# Side-chain requirements of a minibinder against DsrE

This site on the sulfur reduction protein DsrE, from Pseudomonadota, presents a binder with a largely polar helical surface. Lysines and arginines lie among carboxylates and glutamines, with only a little exposed leucine and valine. A binder must cover the hydrophobic groups while replacing the water that solvates their charged neighbors.

The target sequence is: MQRFILAFLFLSLGCLFTNAQAEKLNDTAALSGLHDAKAVFLVNMRNPAAVDHLVRVIGLTRKQLLQQKVTPHFIVVFIGPDVAFLTKDRRGIPYTEERDIAGIQGEILKLSHKGIQFQACGVALHGMDVSPSMLIPSVTPVESGFISTIAYQEKGYALVPVY

The starting design, a minibinder of 68 residues, is: MSVEEIFEQADKVEYLIDNGYDVSEYADEFQDYQYYLLFLMQQGRTDELEEAWNRLDEAFDAVIAATQ

Predicted starting complex, target first:
Amino acid sequence: MQRFILAFLFLSLGCLFTNAQAEKLNDTAALSGLHDAKAVFLVNMRNPAAVDHLVRVIGLTRKQLLQQKVTPHFIVVFIGPDVAFLTKDRRGIPYTEERDIAGIQGEILKLSHKGIQFQACGVALHGMDVSPSMLIPSVTPVESGFISTIAYQEKGYALVPVY
Amino acid sequence: MSVEEIFEQADKVEYLIDNGYDVSEYADEFQDYQYYLLFLMQQGRTDELEEAWNRLDEAFDAVIAATQ
Repeated sequence: MQRFILAFLFLSLGCLFTNAQAEKLNDTAALSGLHDAKAVFLVNMRNPAAVDHLVRVIGLTRKQLLQQKVTPHFIVVFIGPDVAFLTKDRRGIPYTEERDIAGIQGEILKLSHKGIQFQACGVALHGMDVSPSMLIPSVTPVESGFISTIAYQEKGYALVPVY
Repeated sequence: MSVEEIFEQADKVEYLIDNGYDVSEYADEFQDYQYYLLFLMQQGRTDELEEAWNRLDEAFDAVIAATQ
């Protein structure tokens, strides 16, 4: 009769073990011999939640490079419907998107002060019926996002496409 | 890990910096907190998560600057 009680106690004790810890990842192989990381991010996105996430990950990537003694030089070029999230006027925006757009703009402001350059393609602005004067101050309108990405690659910037 | 832990550890690290202690070991911890917040924010934004992100972002910058 007591044999079932002892078996239950052993089973309950076995359930207390936590058996997994994540391995710590690193970038050592990719960064070996690198002192500067120059990147132009070419962004073509429709979902404001995804744009907010991307901008935060770009900021994290910047910190990770600095932590590993690599100096980041980042340009972010918006060429898609995402340029509509970069405007001062938010009237008519659904409540669920309003928080995402506020997050995008807050992060862009912070990261621009840390030396990341943010650009909006004039072709995309025209296609979205957005005046360049309506952009938040931390975003620079350029005539062509493609010309920017070509020019920065000619200056040794790596292309990072995000769509 | 928890959002409250992020605030506590950010306050602790800033105290350590202000008093001249080495904080280099906290960089990995703060990176893990940023991954955690990114995961939570994808599931739904709150003012608490945004506040935690801003607090952590500032503290992590301070760790990086102190270890340059």

The binder meets the site mainly through its second and third helices and the loop between them. All structures and effects of substitutions described here come from computational prediction, not from measurement. Each candidate is made from, and compared with, the working design, meaning the best sequence up to that point.

## The faces of helices 2 and 3

W53Q/I64Q changes helix 3, where Trp53 lies against target Arg56 and Glu107, hydrogen bonding to the latter, and Ile64 rests on target Lys63. The candidate is expected to be a much weaker binder. It cannot be placed on the target with confidence. Glutamine probably supplies too little nonpolar surface at one or both positions.

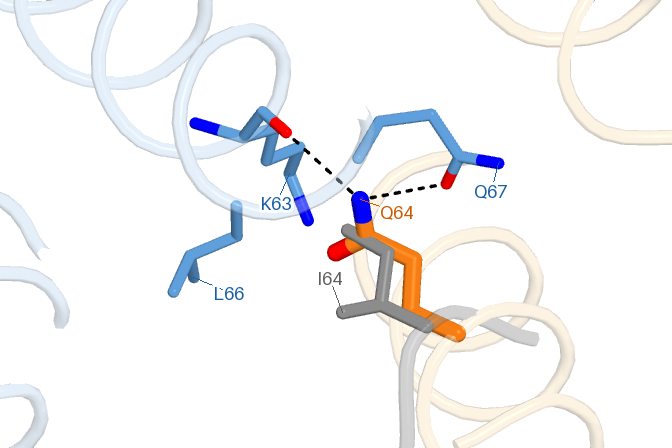
I64Q near target Lys63, Leu66 and Gln67, with the old side chain in gray, the new one in orange and target residues in blue. In every panel, a dashed line is a polar contact in that particular model; the text goes by what most predictions agree on, which may be fewer bonds.

In M41L/Q42G, the replaced helix 2 residues are Met41, which touches target Arg56, and Gln42, which touches target His53. Predicted binding is essentially unchanged, and the starting design is retained. Leucine maintains the Arg56 contact, whereas glycine makes no lasting contact, suggesting that the Gln42 side chain contributes little.

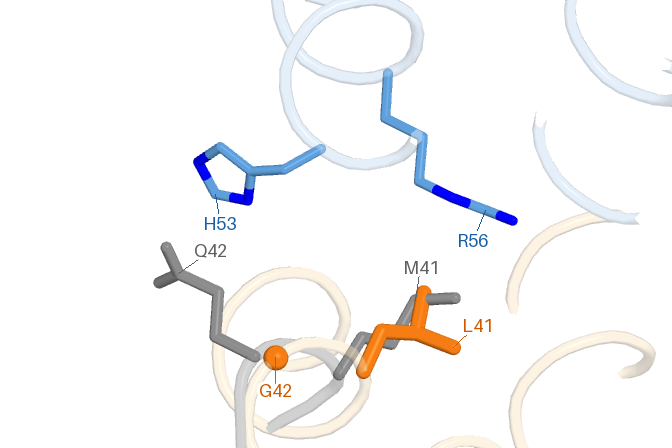
M41L and Q42G beside target His53 and Arg56.

D32Y/D57N removes two binder carboxylates. Asp32 pairs with target Lys24, while Asp57, close to target Glu107, forms salt bridges with Lys63, Lys110 and Lys114 and a backbone hydrogen bond with Lys63. The result is a predicted loss. The binder adopts another pose, with Tyr32 against target Arg99 and Asn57 lacking a stable partner. Charge pairing may help to set the original orientation.

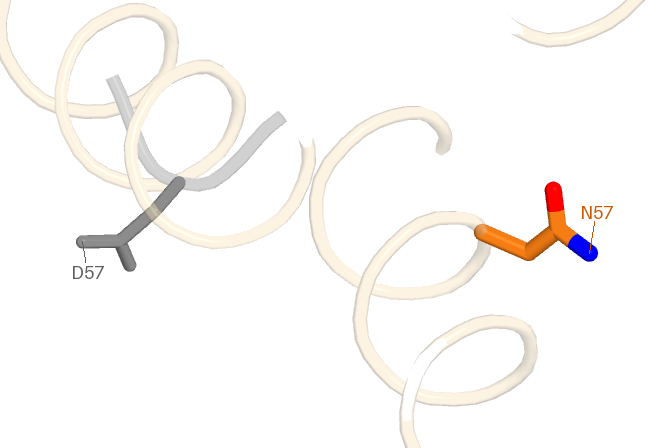
D57N, with the earlier binder superposed on the new pose and no target residue near enough to show.

Q42M/E50K replaces Gln42, beside target His53, and reverses the charge of Glu50, which pairs with target Arg56 near Glu107. This candidate is predicted to bind more weakly. Met42 still touches His53, and Lys50 hydrogen bonds to the backbone of target Arg99, but binder Arg45 and Trp53 lose their packing against Arg99 and Glu107, respectively. Since position 42 tolerates glycine, the broken salt bridge is the likelier cause.

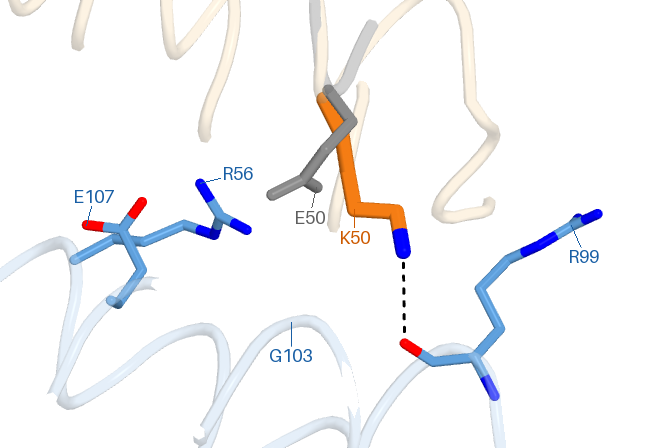
E50K among target Arg56, Arg99, Gly103 and Glu107.

Binder Asp28 lies against target Lys24, and Asp61 forms salt bridges with target Lys63 and Lys114. Replacing both, in D28M/D61G, gives a large predicted loss. No reliable pose emerges. Glycine removes a charge from the lysine cluster and also tends to destabilize helices, either of which could matter, although Met28 may share the responsibility.

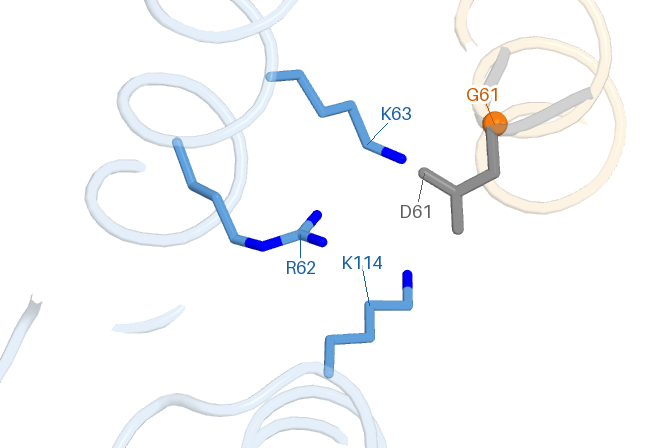
D61G, superposed on the earlier design's pose, near target Arg62, Lys63 and Lys114.

D32N/T67V alters Asp32, the partner of target Lys24, and Thr67, which has a backbone hydrogen bond with target Lys69. The pair is predicted to be harmless, though it is not carried forward. Asn32 has no persistent contact, while Val67 preserves the backbone bond. The Lys24 salt bridge thus appears dispensable, which points toward position 57 as the problem in D32Y/D57N.

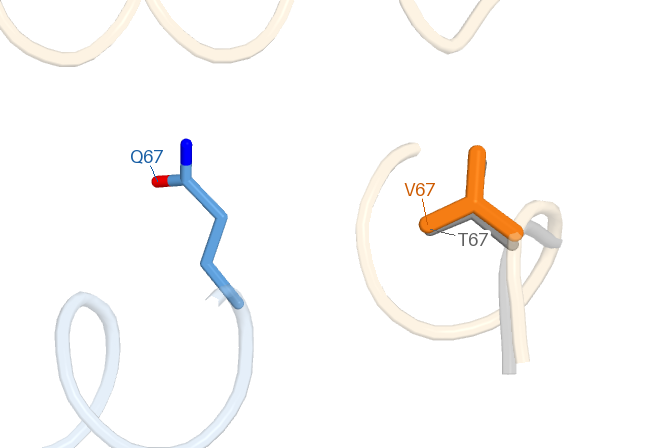
T67V beside target Gln67.

## The arginine patch and the connecting loop

L38F/E50M enlarges Leu38, which sits on target His53 and Arg56, and removes the salt bridge from Glu50 to Arg56. Predicted binding is reduced. Phe38 additionally reaches target Val57, Met50 touches target Arg99, and Ile64 gains target Leu66, but binder Ala27 and Gln34 lose contact with Gln67 and Leu60, respectively. The ring may displace helix 2, and the missing Glu50 charge is again a plausible contributor.

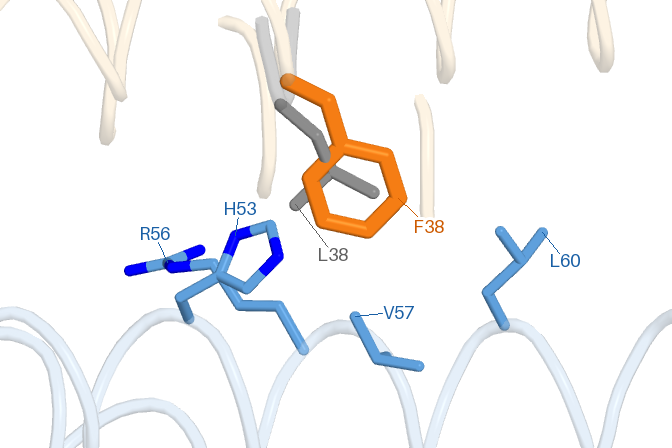
L38F against target His53, Arg56, Val57 and Leu60.

Q34I/D57Q substitutes Gln34, which lies across target Leu60 and Lys63, together with Asp57 at the target's lysine cluster. The candidate is predicted to bind far more weakly. The binder repositions, bringing Ile34 against target Arg99 and Ala102 and letting Gln57 hydrogen bond to target Arg56 and Arg99. Both neutral amides at position 57 thus accompany a changed pose, consistent with an anchoring role for aspartate.

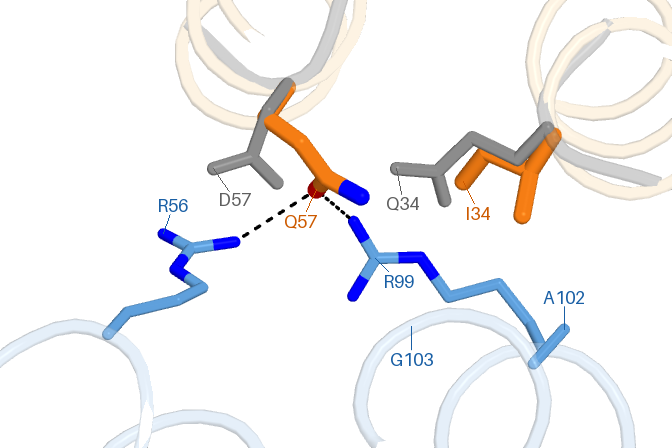
D57Q and Q34I near target Arg56, Arg99, Ala102 and Gly103, with the earlier binder superposed on the new pose.

In the binder's loop, Arg45 forms salt bridges with target Asp52 and Asp100, touches Arg99 and lies near Arg56. R45D/W53H reverses this charge and shrinks the Trp53 ring that covers target Arg56 and Glu107. Predicted binding stays about the same, so the working design stands. Asp45 still touches Arg99 but approaches the like charge of Asp52, and binder Leu38 loses target His53. The new histidine both contacts and hydrogen bonds to Arg56. Either the exposed loop salt bridges are worth little, or this histidine compensates for them.

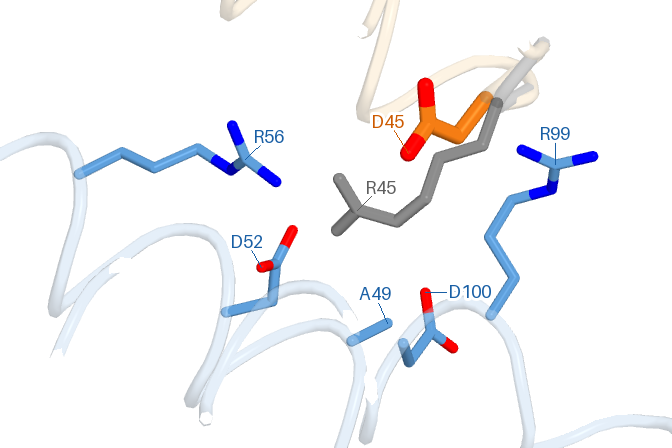
R45D near target Asp52, Arg56, Arg99 and Asp100.

## Along the target helix from His53 to Gln67

D28N/F60Y makes conservative changes to Asp28, next to target Lys24, and Phe60, which rests on target Lys63. The candidate is expected to be a stronger binder and becomes the working design. Asn28 and Tyr60 retain those contacts, and each hydrogen bonds to target Gln67, while Ile64 gains target Leu66. Adding hydrogen bond donors without sacrificing packing probably explains the gain, but neither substitution can be credited alone.

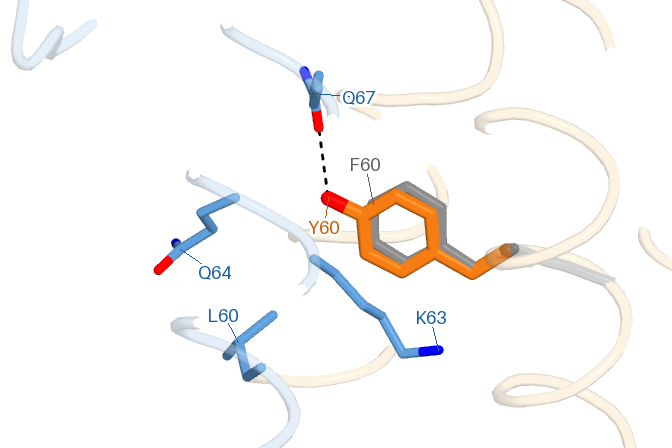
F60Y among target Leu60, Lys63, Gln64 and Gln67.

A27M/L38S changes Ala27, against target Gln67, and Leu38, which now covers target Val57 as well as His53 and Arg56. Together the substitutions are predicted to be harmful. Met27 stays on Gln67, and Ser38 hydrogen bonds to His53 and touches Arg56 but no longer reaches Val57. Nearby packing rearranges, with binder Tyr35 meeting Val57 and Gln34 leaving target Lys63. A small polar group may be a poor replacement for leucine's hydrophobic surface.

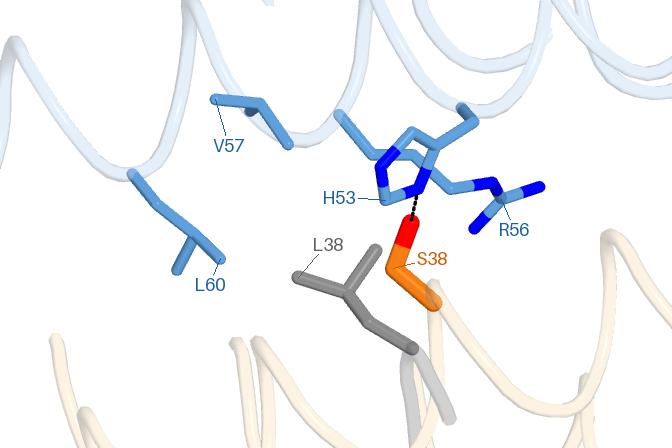
L38S facing target His53, Arg56, Val57 and Leu60.

L38I/Q68H exchanges the same leucine for its isomer and replaces Gln68, which hydrogen bonds to the backbone of target Leu66. A large predicted loss follows. Ile38 keeps target His53 and Arg56 but misses Val57, and His68 only grazes target Leu66 and Lys69. Branching nearer the backbone and the missing terminal hydrogen bond may both matter, though such modest contact changes do not readily explain the size of the effect.

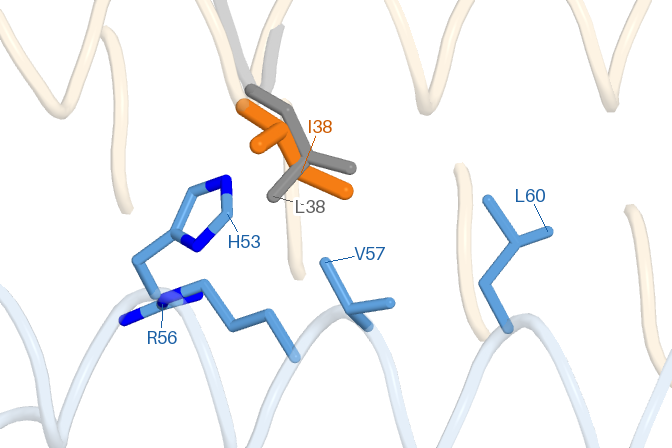
L38I beside target His53, Arg56, Val57 and Leu60.

W53E/D57E puts glutamate in place of both Trp53, on target Arg56 and Glu107, and Asp57, among the target lysines. Predicted binding is greatly reduced. The pose changes, and neither glutamate holds a lasting contact. Glu53 lacks a ring and could be repelled by Glu107, while Glu57 retains the charge but may place it poorly. Their effects cannot be separated.

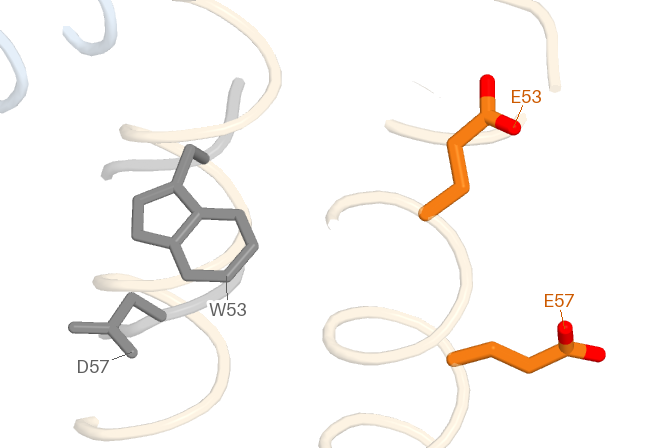
D57E and W53E, with the earlier binder superposed on the new pose and no target residue near enough to show.

Q34S/T46S shortens Gln34, which contacts target Leu60 and Lys63, and loop residue Thr46, which only brushes target Arg99. This candidate is predicted to bind more tightly, and both substitutions enter the working design. Ser34 touches Leu60 alone, and Ser46 remains marginal. Binder Glu50 and Asp57 are no longer close to target Glu107, so a small shift may relieve repulsion. That explanation is tentative, because the same separation occurs in A27M/L38S.

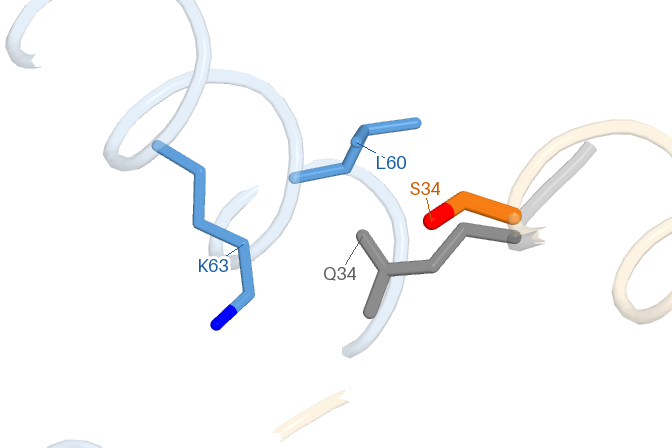
Q34S near target Leu60 and Lys63.

## Contacts around Lys24, Gln64 and Leu66

D32S/I64R replaces Asp32, paired with target Lys24, and Ile64, which lies on target Lys63 and Leu66. The candidate is expected to be a far weaker binder. Ser32 has no stable partner, and Arg64 keeps only Leu66. Although Trp53 gains target Leu60, Leu38 leaves target Val57, and both Asn28 and Tyr60 lose their hydrogen bonds to target Gln67. Given the tolerance of Asn32, a long cationic side chain beside Lys63 is the more probable cause.

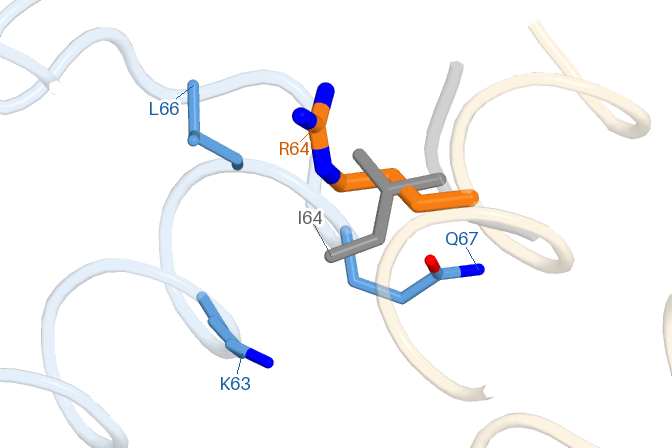
I64R next to target Lys63, Leu66 and Gln67.

Q31V/R45N changes Gln31, which lies against and hydrogen bonds to target Gln64, and Arg45, the partner of target Asp52 and Asp100. The combination is predicted to be very harmful. The binder's placement becomes too uncertain to assign contacts. Because aspartate at position 45 is tolerated alongside W53H, suspicion falls mainly on Val31, whose side chain cannot hydrogen bond and is less suited to a helix.

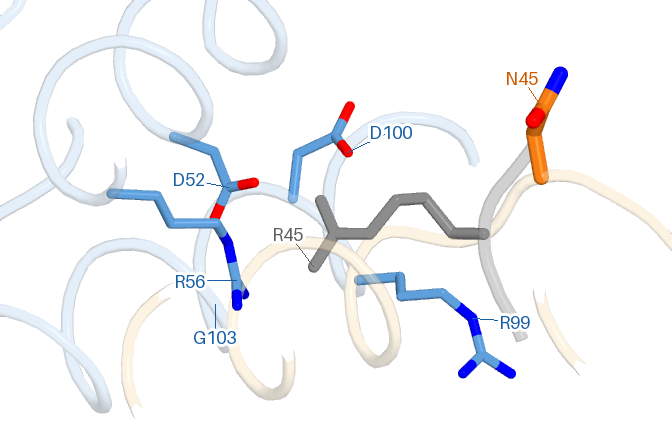
R45N, superposed on the earlier design's pose, near target Asp52, Arg56, Arg99 and Asp100.

D32E/V63L lengthens Asp32, opposite target Lys24, and binder Val63, which has no consistent target contact. There is no clear predicted gain or loss, and the substitutions are not adopted. Neither new side chain engages the target steadily, and Asn28 loses its hydrogen bond to target Gln67. Both that bond and the Lys24 salt bridge appear to be expendable here.

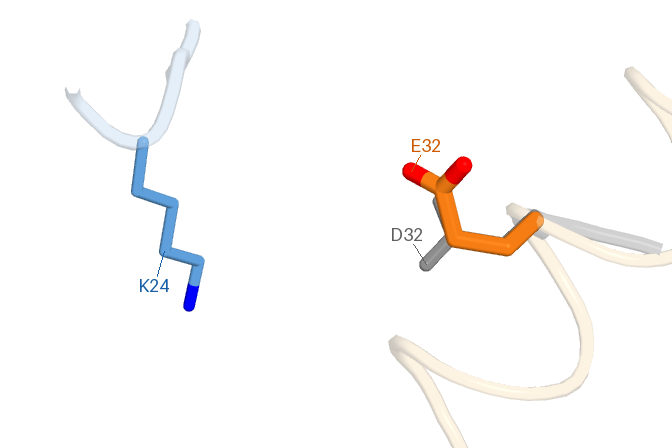
D32E near target Lys24.

## The interface as a whole

The best design carries D28N/Q34S/T46S/F60Y and is predicted to bind far more tightly than the starting design, with a confidently modelled interface.

Its sequence is: MSVEEIFEQADKVEYLIDNGYDVSEYANEFQDYSYYLLFLMQQGRSDELEEAWNRLDEAYDAVIAATQ

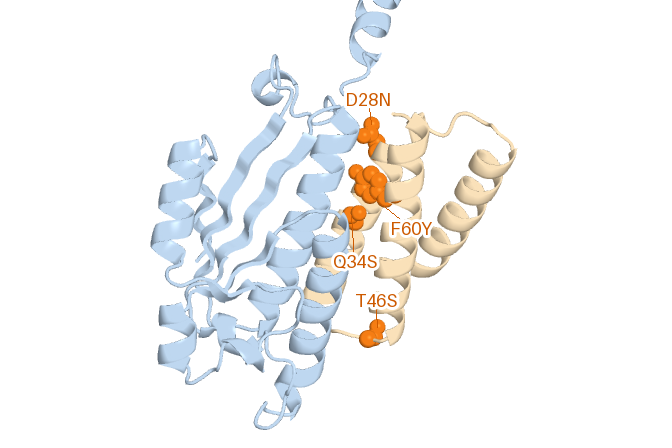
The final complex, with the target in pale blue, the binder in pale orange and side chains that differ from the start as orange spheres.

The predictions favor a binder that meets the target's basic residues with carboxylates along helix 3: Asp57 and Asp61 at the cluster of Lys63, Lys110 and Lys114, and Glu50 at Arg56. They also favor well-fitted packing, with leucine at position 38 over target His53, Arg56 and Val57, isoleucine at 64 against target Lys63 and Leu66, and a ring at 53 on target Arg56. The target's glutamines appear best served by hydrogen bonding partners, Gln31 for Gln64, and Tyr60 with Asn28 for Gln67. Serines at binder positions 34 and 46 are favored as a pair.

The same predictions argue against removing those helix 3 charges, putting polar or charged residues at binder position 64, reshaping Leu38, or giving up the ring at 53 or the hydrogen bonds of Gln31 and possibly Gln68. Binder positions 32, 41, 42, 45, 63 and 67 each accept at least one alternative with little predicted effect. Because every candidate carries paired substitutions, these assignments to single positions remain inferences.